# Nanobody edits against a Lachnospiraceae HPt domain

A phenylalanine sits on one of the target's helices, among methionines and a leucine, in a hydrophobic patch bordered by charged and polar side chains. The target is an HPt domain-containing protein from unclassified Lachnospiraceae, and the sequence may cover only one domain of it. The binder is a 119-residue nanobody. All structures and binding changes here come from computation, not experiment.

Target sequence: MTVQEFYEEVGGDYNDIMSRLRTEERIKKFAGMFTRDESYNTLIRCVNEGDADEAFRAAHTMKGMCQNMAFTRLYQSSHAITEILRGKDMDGAKQMLDTVTEDYNIVIAGIQKLLA

Starting nanobody: QVQLVESGGGLVQAGGSLRLSCAASGSIEDFVRMGWYRQAPGKQRELVAAIILLDSTNYADSVKGRFTISRDNAKNTVYLQMNSLKPGDTAVYYCNLSEGFRPNSGGYWGQGTQVTVSS

Backbone model:
């Protein structure tokens, strides 16, 4: 699959990321590094444990990473759960987890296919 | 293996300016995160400034508006422009290039350059 097809599948902005990183080889390298970050796992664990402060920090980190990688769809759900956690609404955060997880899994599966 | 060499430190009077340079032996464009850290005697190493994914910047609150991080990809060099220096900025400054998105993601470190700000 091409990098452009990958961005279309994951709901990202190919033109934005190409304008900033300049080469598809660098995009692939940083996409691989995205999969090694622990923010998603931390977010899930901390929401389930009721640790609002750590959940917020993890969500905020993931939102920033998505913005940097131009993963627009996952950025939107990461932003939404970040704002819910800013208000310490842990029930709302739990309700949002399925959407965040779906968007995250789309990105991870797309990266695995891109780097295969 | 990437080697990092900091330069540009020294003694400066309060209110003065210094520009630190970090020369890398390889392409800095290959790193998710490039940054400057500092460690004063008896204190923990702290983040000063970082560039993430070649274009996003982050600064410690204590240096906002006074310090500017920048890069020159052609020279494989990261810079820290330090203006309006205060005695509290006295520290060893370390350059870091990392493949991780978080500040403590490991990576390559320089040996450090001393900055001393006299009153």

Numbering runs sequentially along each chain and follows no antibody scheme. Each trial is compared with the parent, meaning the best design so far.

The phenylalanine is target Phe30, and at the start it meets binder Val32 in CDR1 and Leu53 in CDR2. Binder Phe101 in CDR3 lies against target Met33, Phe34 and Met65. Around them, binder Glu29, Asp55, Glu99 and Arg102 form salt bridges with target Arg26, Arg20, Arg36 and Asp37, respectively.

## L53T

I'd call L53T a predicted winner for binding the target. Binder Leu53 rests against target Phe30, Asn68 and Met69. Threonine gives up Met69, keeps the others and hydrogen-bonds to target Arg20. The new bond may help, or a shorter, branched side chain may simply fit better. The edit carries forward.

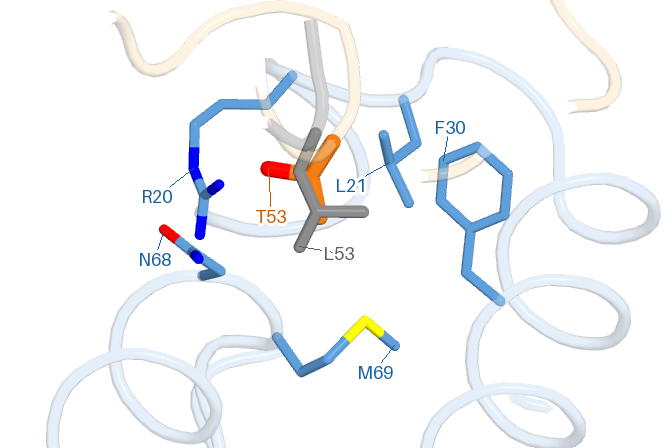
L53T near target Arg20, Phe30, Asn68 and Met69, with the old side chain gray, the new one orange and target residues blue. These views use one predicted model apiece and draw its polar contacts as dashes; the text goes by what most predictions agree on, which may be fewer bonds.

## T53V and D55T

Should the binder carry T53V and D55T, its predicted affinity rises. Valine replaces the hydroxyl of binder Thr53 with a methyl, losing the bond to target Arg20 but adding contact with Leu21 alongside Phe30 and Asn68. Binder Asp55 only leans on Arg20 in this parent, and threonine does likewise. A nonpolar side chain plausibly suits the patch, though neither edit can claim the gain alone. Both are kept.

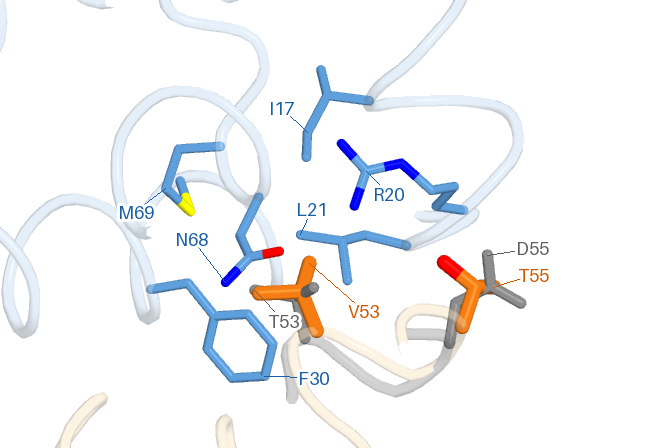
T53V and D55T among target Arg20, Leu21, Phe30 and Asn68.

## V32L and S56N

According to the prediction, the variant with V32L and S56N binds worse than the parent. Binder Leu32 meets target Phe30 and Met33 as valine does, and binder Asn56 preserves serine's hydrogen bond to target Asn68. Both side chains are larger, but the unchanged contacts leave the loss unexplained. Neither is adopted here.

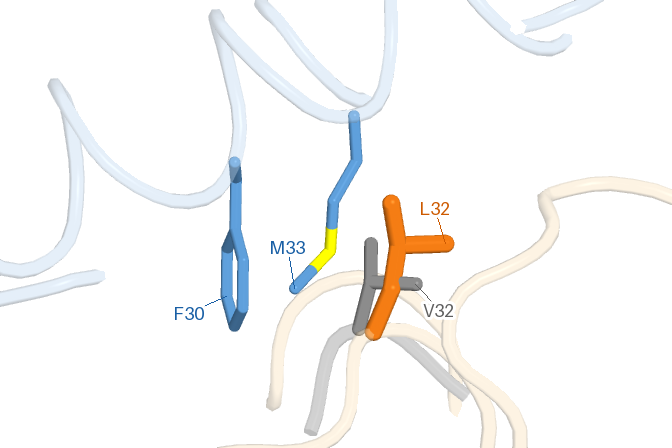
V32L beside target Phe30 and Met33.

## L54V

With L54V, the binder's modelled hold loosens. Binder Leu54 spans target Leu21 and Arg26, whereas valine lies against Arg20. A new backbone hydrogen bond from binder Val53 to Arg20 does not make up the difference, suggesting that leucine's reach and shape matter. Leucine stays.

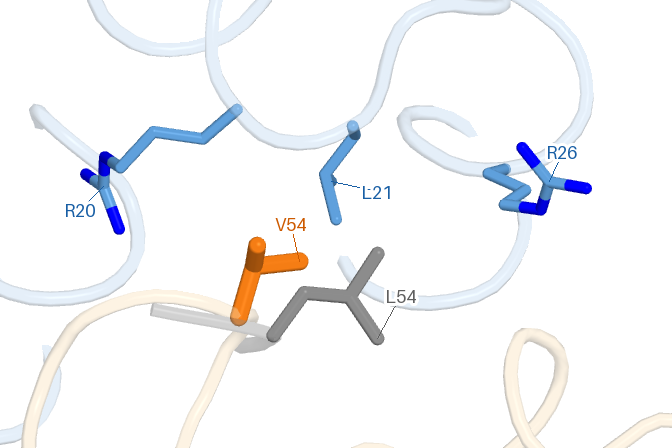
L54V with target Arg20, Leu21 and Arg26.

## L54M and F101L

I'd call L54M with F101L a heavy loser for predicted binding. In the parent, binder Leu54 meets target Leu21 and Arg26, while binder Phe101 nestles among target Met33, Phe34, Met65 and Met69. The variant cannot be placed reliably, so its contacts are unknown. Leucine may underfill the space the ring occupies, but the flexible methionine could also be responsible. Both are dropped.

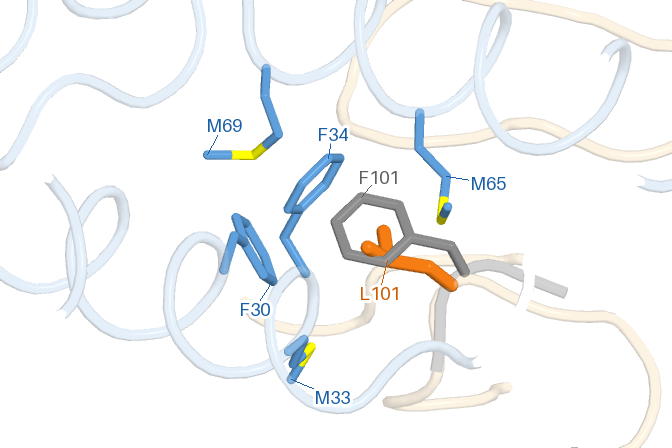
F101L amid target Met33, Phe34, Met65 and Met69.

## S56N and S105V

Should the binder carry S56N and S105V, its computed affinity goes up. Binder Asn56 retains the hydrogen bond to target Asn68 and also presses against that residue. Binder Ser105 has no lasting contact, while valine grazes target Met33.

CDR3 contacts change too. Binder Arg102 trades contact with target Thr61 for a hydrogen bond to Ser39, and binder Glu99 lets go of target Met33 and Arg36, so that salt bridge appears dispensable. S56N has now appeared in both a loss and a gain, which suggests its partner edits matter without isolating them. This pair becomes part of the parent.

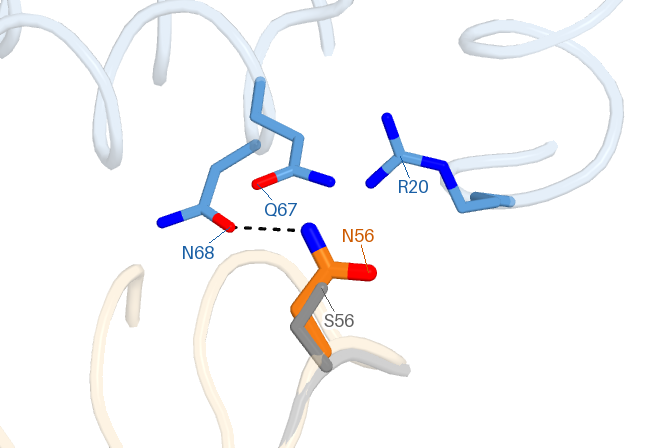
S56N near target Arg20, Gln67 and Asn68.

## V32E

According to the prediction, the V32E variant binds far worse than the parent. Binder Val32 sits against target Phe30 and Met33, and with glutamate no dependable bound arrangement emerges. The likely cost is stripping water from a carboxylate beside nonpolar residues that cannot balance its charge. Valine remains.

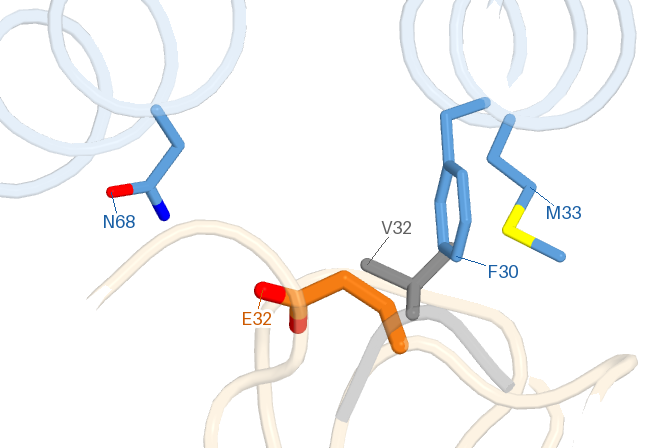
V32E beside target Phe30, Met33 and Asn68.

## I52S and V53R

With I52S and V53R, the predicted hold weakens sharply. Binder Ile52 lies against target Asn68, and binder Val53 contacts Leu21, Phe30, Asn68 and Met69. The variant's position on the target is uncertain. Serine removes nonpolar surface, while arginine brings a long, charged chain to a hydrophobic spot near target Arg20. Either could be harmful, and both are discarded.

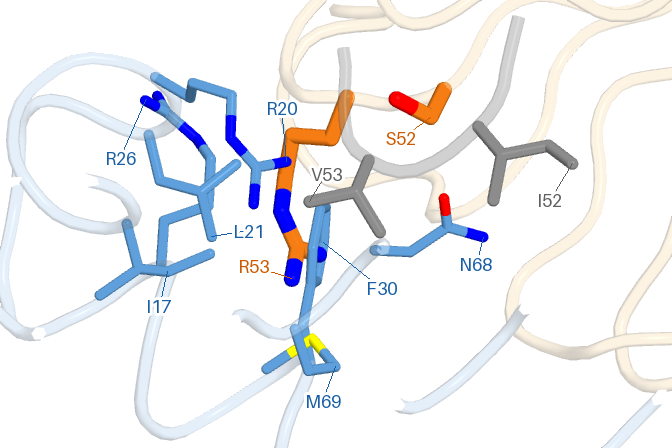
I52S and V53R, with the variant laid onto the earlier design's pose, near target Arg20, Leu21, Phe30, Asn68 and Met69.

## F31I and F101Y

I'd rate F31I with F101Y a major predicted loss. Binder Phe31 only brushes target Phe30, whereas binder Phe101 is surrounded by target Met33, Phe34, Met65 and Met69. The variant yields no trustworthy complex. Tyrosine's hydroxyl may lack room or a partner in that pocket, although F31I could share the blame. Both phenylalanines stay.

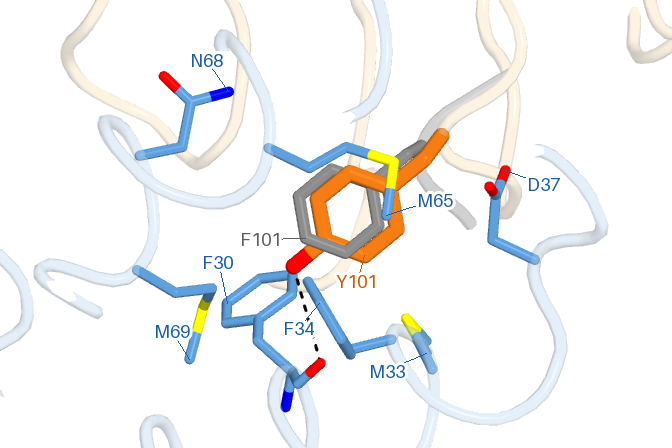
F101Y among target Met33, Phe34, Met65 and Met69.

## I52V and G100A

Should the binder carry I52V and G100A, its expected affinity falls. Shortening binder Ile52 leaves only a glancing contact with target Asn68, and alanine loses the faint contact of binder Gly100 with target Met33. Binder Glu99 regains target Met33 and its Arg36 salt bridge, while binder Arg102 swaps target Ser39 for Thr61. Thinner packing or the loss of glycine's flexibility could outweigh the restored bridge. The parent stands.

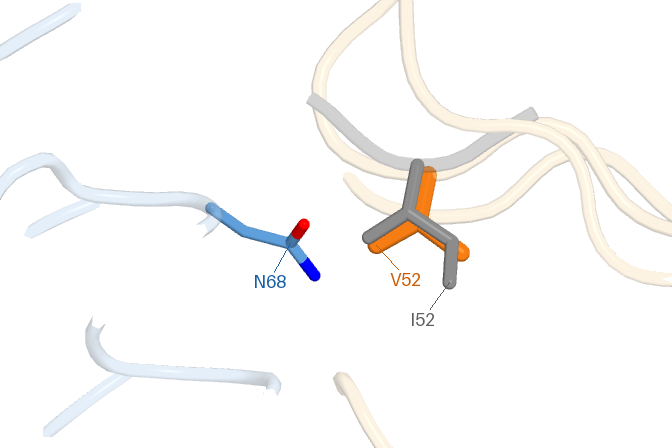
I52V next to target Asn68.

## R102V

According to the prediction, the R102V variant binds much more weakly than the parent. Binder Arg102 forms a salt bridge with Asp37 in a target loop and a hydrogen bond with Ser39. Valine, short and nonpolar, makes no persistent contact. Binder Glu29 and Leu54 gain interactions with target Arg26, but these apparently cannot replace the polar link. The edit is rejected.

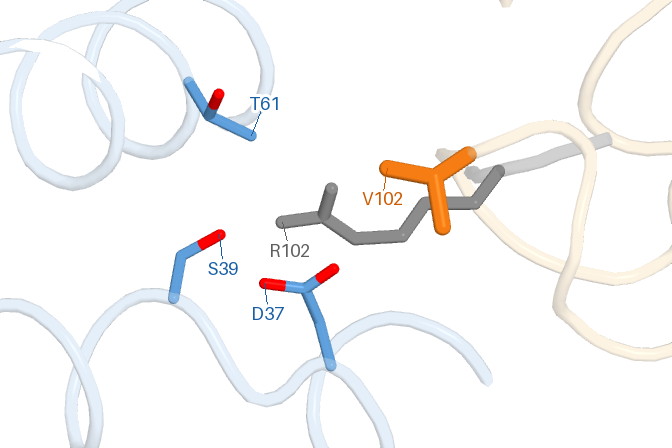
R102V near target Asp37, Ser39 and Thr61.

## F31L

With F31L, the computed hold slackens. Phenylalanine and leucine at binder position 31 both merely skim target Phe30, so the contacts offer no explanation. The ring may help shape CDR1, and it is retained.

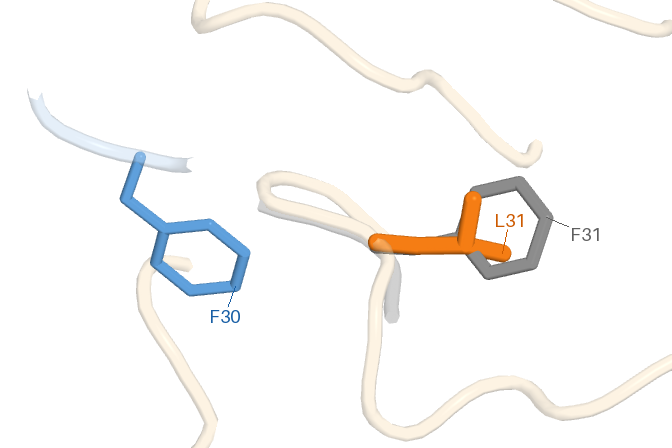
F31L beside target Phe30.

## E29P

I'd call E29P a loser for predicted binding. Binder Glu29 lies along target Arg26 and makes a backbone hydrogen bond with it. Proline loses both interactions, perhaps because it constrains the loop and has no backbone NH. New contacts from binder Asp30 to target Phe30 and from binder Leu54 to target Arg26 fall short of compensating. Glutamate stays.

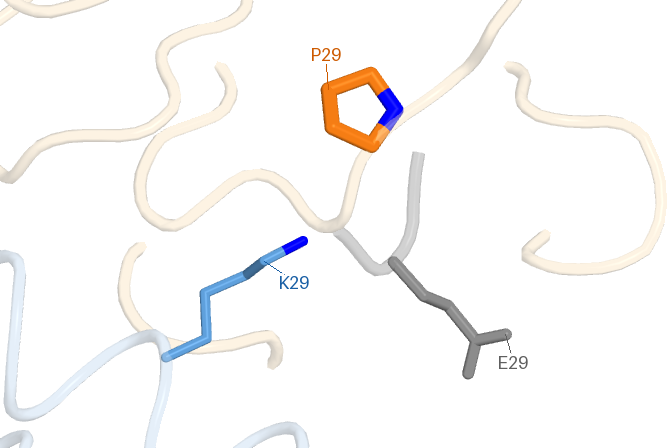
E29P near target Lys29, with the old binder laid onto the new pose.

## R102Y

Should the binder carry R102Y, its predicted affinity drops steeply. Tyrosine settles against target Thr61, giving up arginine's bonds to Asp37 and Ser39. As with valine, nothing engages Asp37, which suggests that bulk cannot substitute for a well-placed polar group. The parent is unchanged.

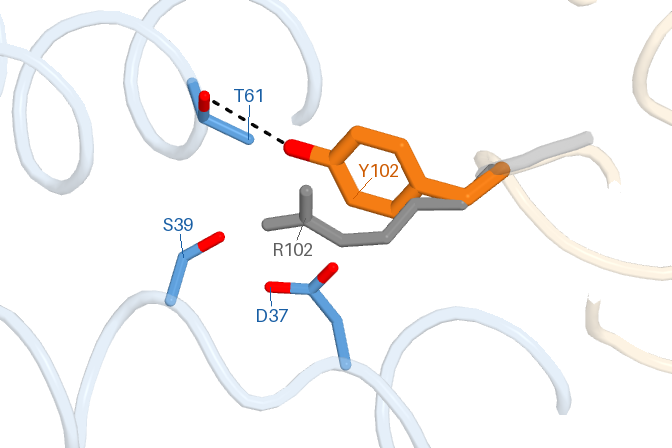
R102Y with target Asp37, Ser39 and Thr61.

## E29Y and L54W

According to the prediction, the variant with E29Y and L54W binds far worse than the parent. Binder Tyr29 still rests on target Arg26 but loses the backbone hydrogen bond. Binder Trp54 spreads over target Leu21, Arg26 and Phe30, where this parent's leucine meets just Leu21. Binder Asp30 gains a salt bridge with target Lys29, while binder Asn56 loses its hydrogen bond to target Asn68. The large rings may displace the loops despite the broader contact. Neither is kept.

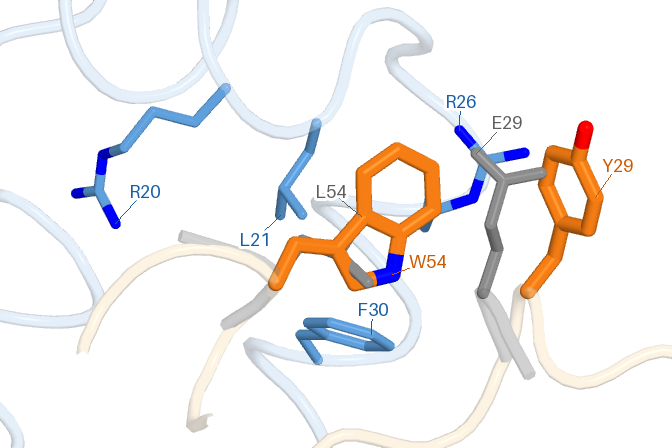
E29Y and L54W near target Leu21, Arg26 and Phe30.

## D30P and L54I

With D30P and L54I, the modelled hold becomes far looser. In the parent, binder Asp30 makes a backbone hydrogen bond to target Lys29, and binder Leu54 contacts target Leu21. The variant has no reliable placement. Proline may distort CDR1, and isoleucine branches close to the backbone like the unfavorable valine at 54, but their effects cannot be separated. Both are set aside.

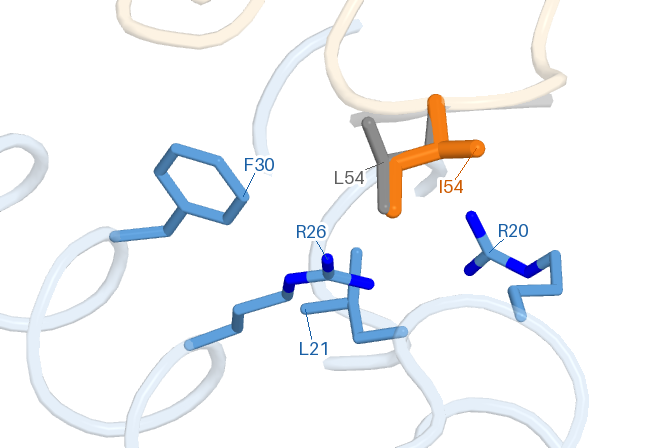
L54I among target Arg20, Leu21, Arg26 and Phe30.

## V32P and T55D

I'd count V32P with T55D a large predicted loss. Binder Pro32 keeps valine's contacts with target Phe30 and Met33, but binder Asp55 loses threonine's contact with target Arg20 despite its complementary charge. Binder Leu54 picks up Arg20, while Ile52 and Asn56 stop packing against target Asn68 and Val53 leaves target Leu21. CDR2 seems to sit less snugly, which either edit could cause. Neither carries forward.

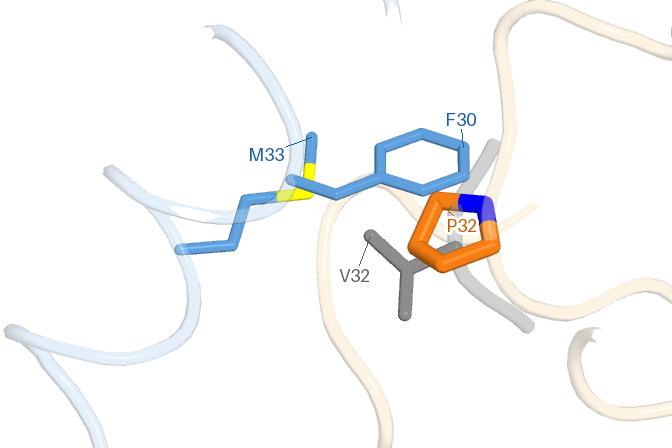
V32P against target Phe30 and Met33.

## I52E

Should the binder carry I52E, its computed affinity falls substantially. Glutamate replaces the packing of binder Ile52 against target Asn68 with a hydrogen bond. That bond probably cannot repay the lost nonpolar contact and the cost of partly burying a charge. Isoleucine stays.

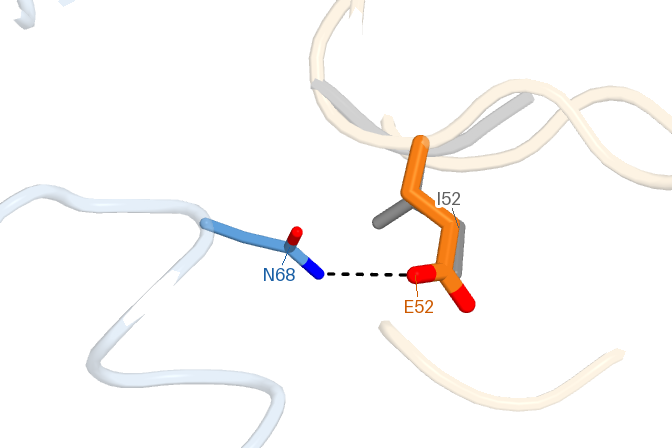
I52E beside target Asn68.

## N56S and R102Q

According to the prediction, the variant with N56S and R102Q binds better than the parent. Restoring binder Ser56 keeps the hydrogen bond to target Asn68 without the extra packing. Binder Gln102 hydrogen-bonds to target Asp37, replacing arginine's salt bridge and dropping Ser39, and binder Leu54 regains target Arg26. Unlike valine and tyrosine, glutamine preserves a link to Asp37, so a positive charge appears unnecessary. The gain belongs to the pair, and both edits are kept.

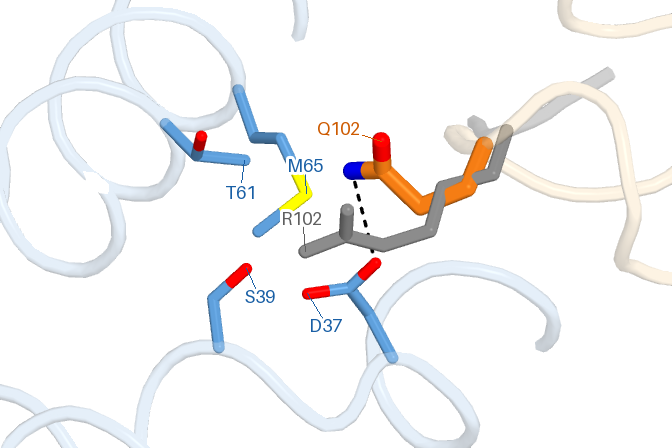
R102Q near target Asp37, Ser39, Thr61 and Met65.

## The resulting design

This last variant is the best overall and is predicted to bind far better than the start. It differs by L53V, D55T, R102Q and S105V, and its interface is modelled with confidence.

Final nanobody: QVQLVESGGGLVQAGGSLRLSCAASGSIEDFVRMGWYRQAPGKQRELVAAIIVLTSTNYADSVKGRFTISRDNAKNTVYLQMNSLKPGDTAVYYCNLSEGFQPNVGGYWGQGTQVTVSS

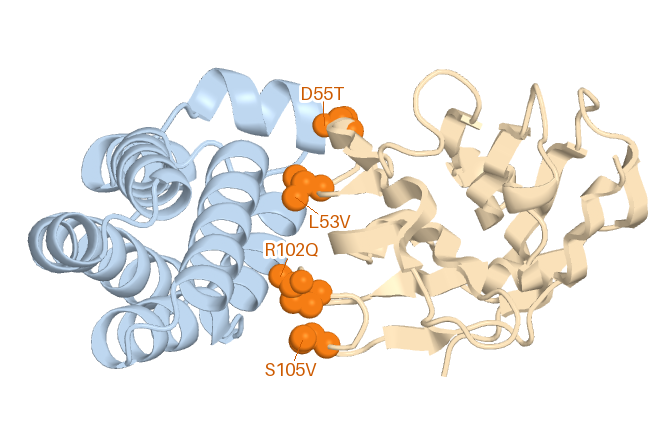
The whole final complex, with the target pale blue, the binder pale orange and side chains that differ from the start shown as orange spheres.

## What this target wants

The predictions favor compact nonpolar side chains around target Phe30: valine at binder position 32, reaching Met33, and valine at 53, reaching Leu21, Asn68 and Met69. Binder Ile52 lies against target Asn68, and binder Leu54 spans target Leu21 and Arg26. Binder Phe101 fills the pocket of target Met33, Phe34, Met65 and Met69, though its replacements are tested only alongside other edits. Binder Phe31 is worth keeping despite its slight contact.

At the rim, they favor a hydrogen-bond donor at binder position 102 that reaches target Asp37, such as glutamine or arginine. Serine or asparagine at 56 bonds to target Asn68, and threonine at 55 rests against target Arg20. In the final design, binder Glu29 and Asp30 form salt bridges with target Arg26 and Lys29.

The predictions argue against glutamate at binder position 32 or 52, valine at 54, proline at 29, and valine or tyrosine at 102. Paired edits also cast doubt on proline elsewhere in CDR1, arginine at 53 and other replacements for Leu54. An added hydrogen bond or salt bridge is not favored when it comes at the expense of close nonpolar fit.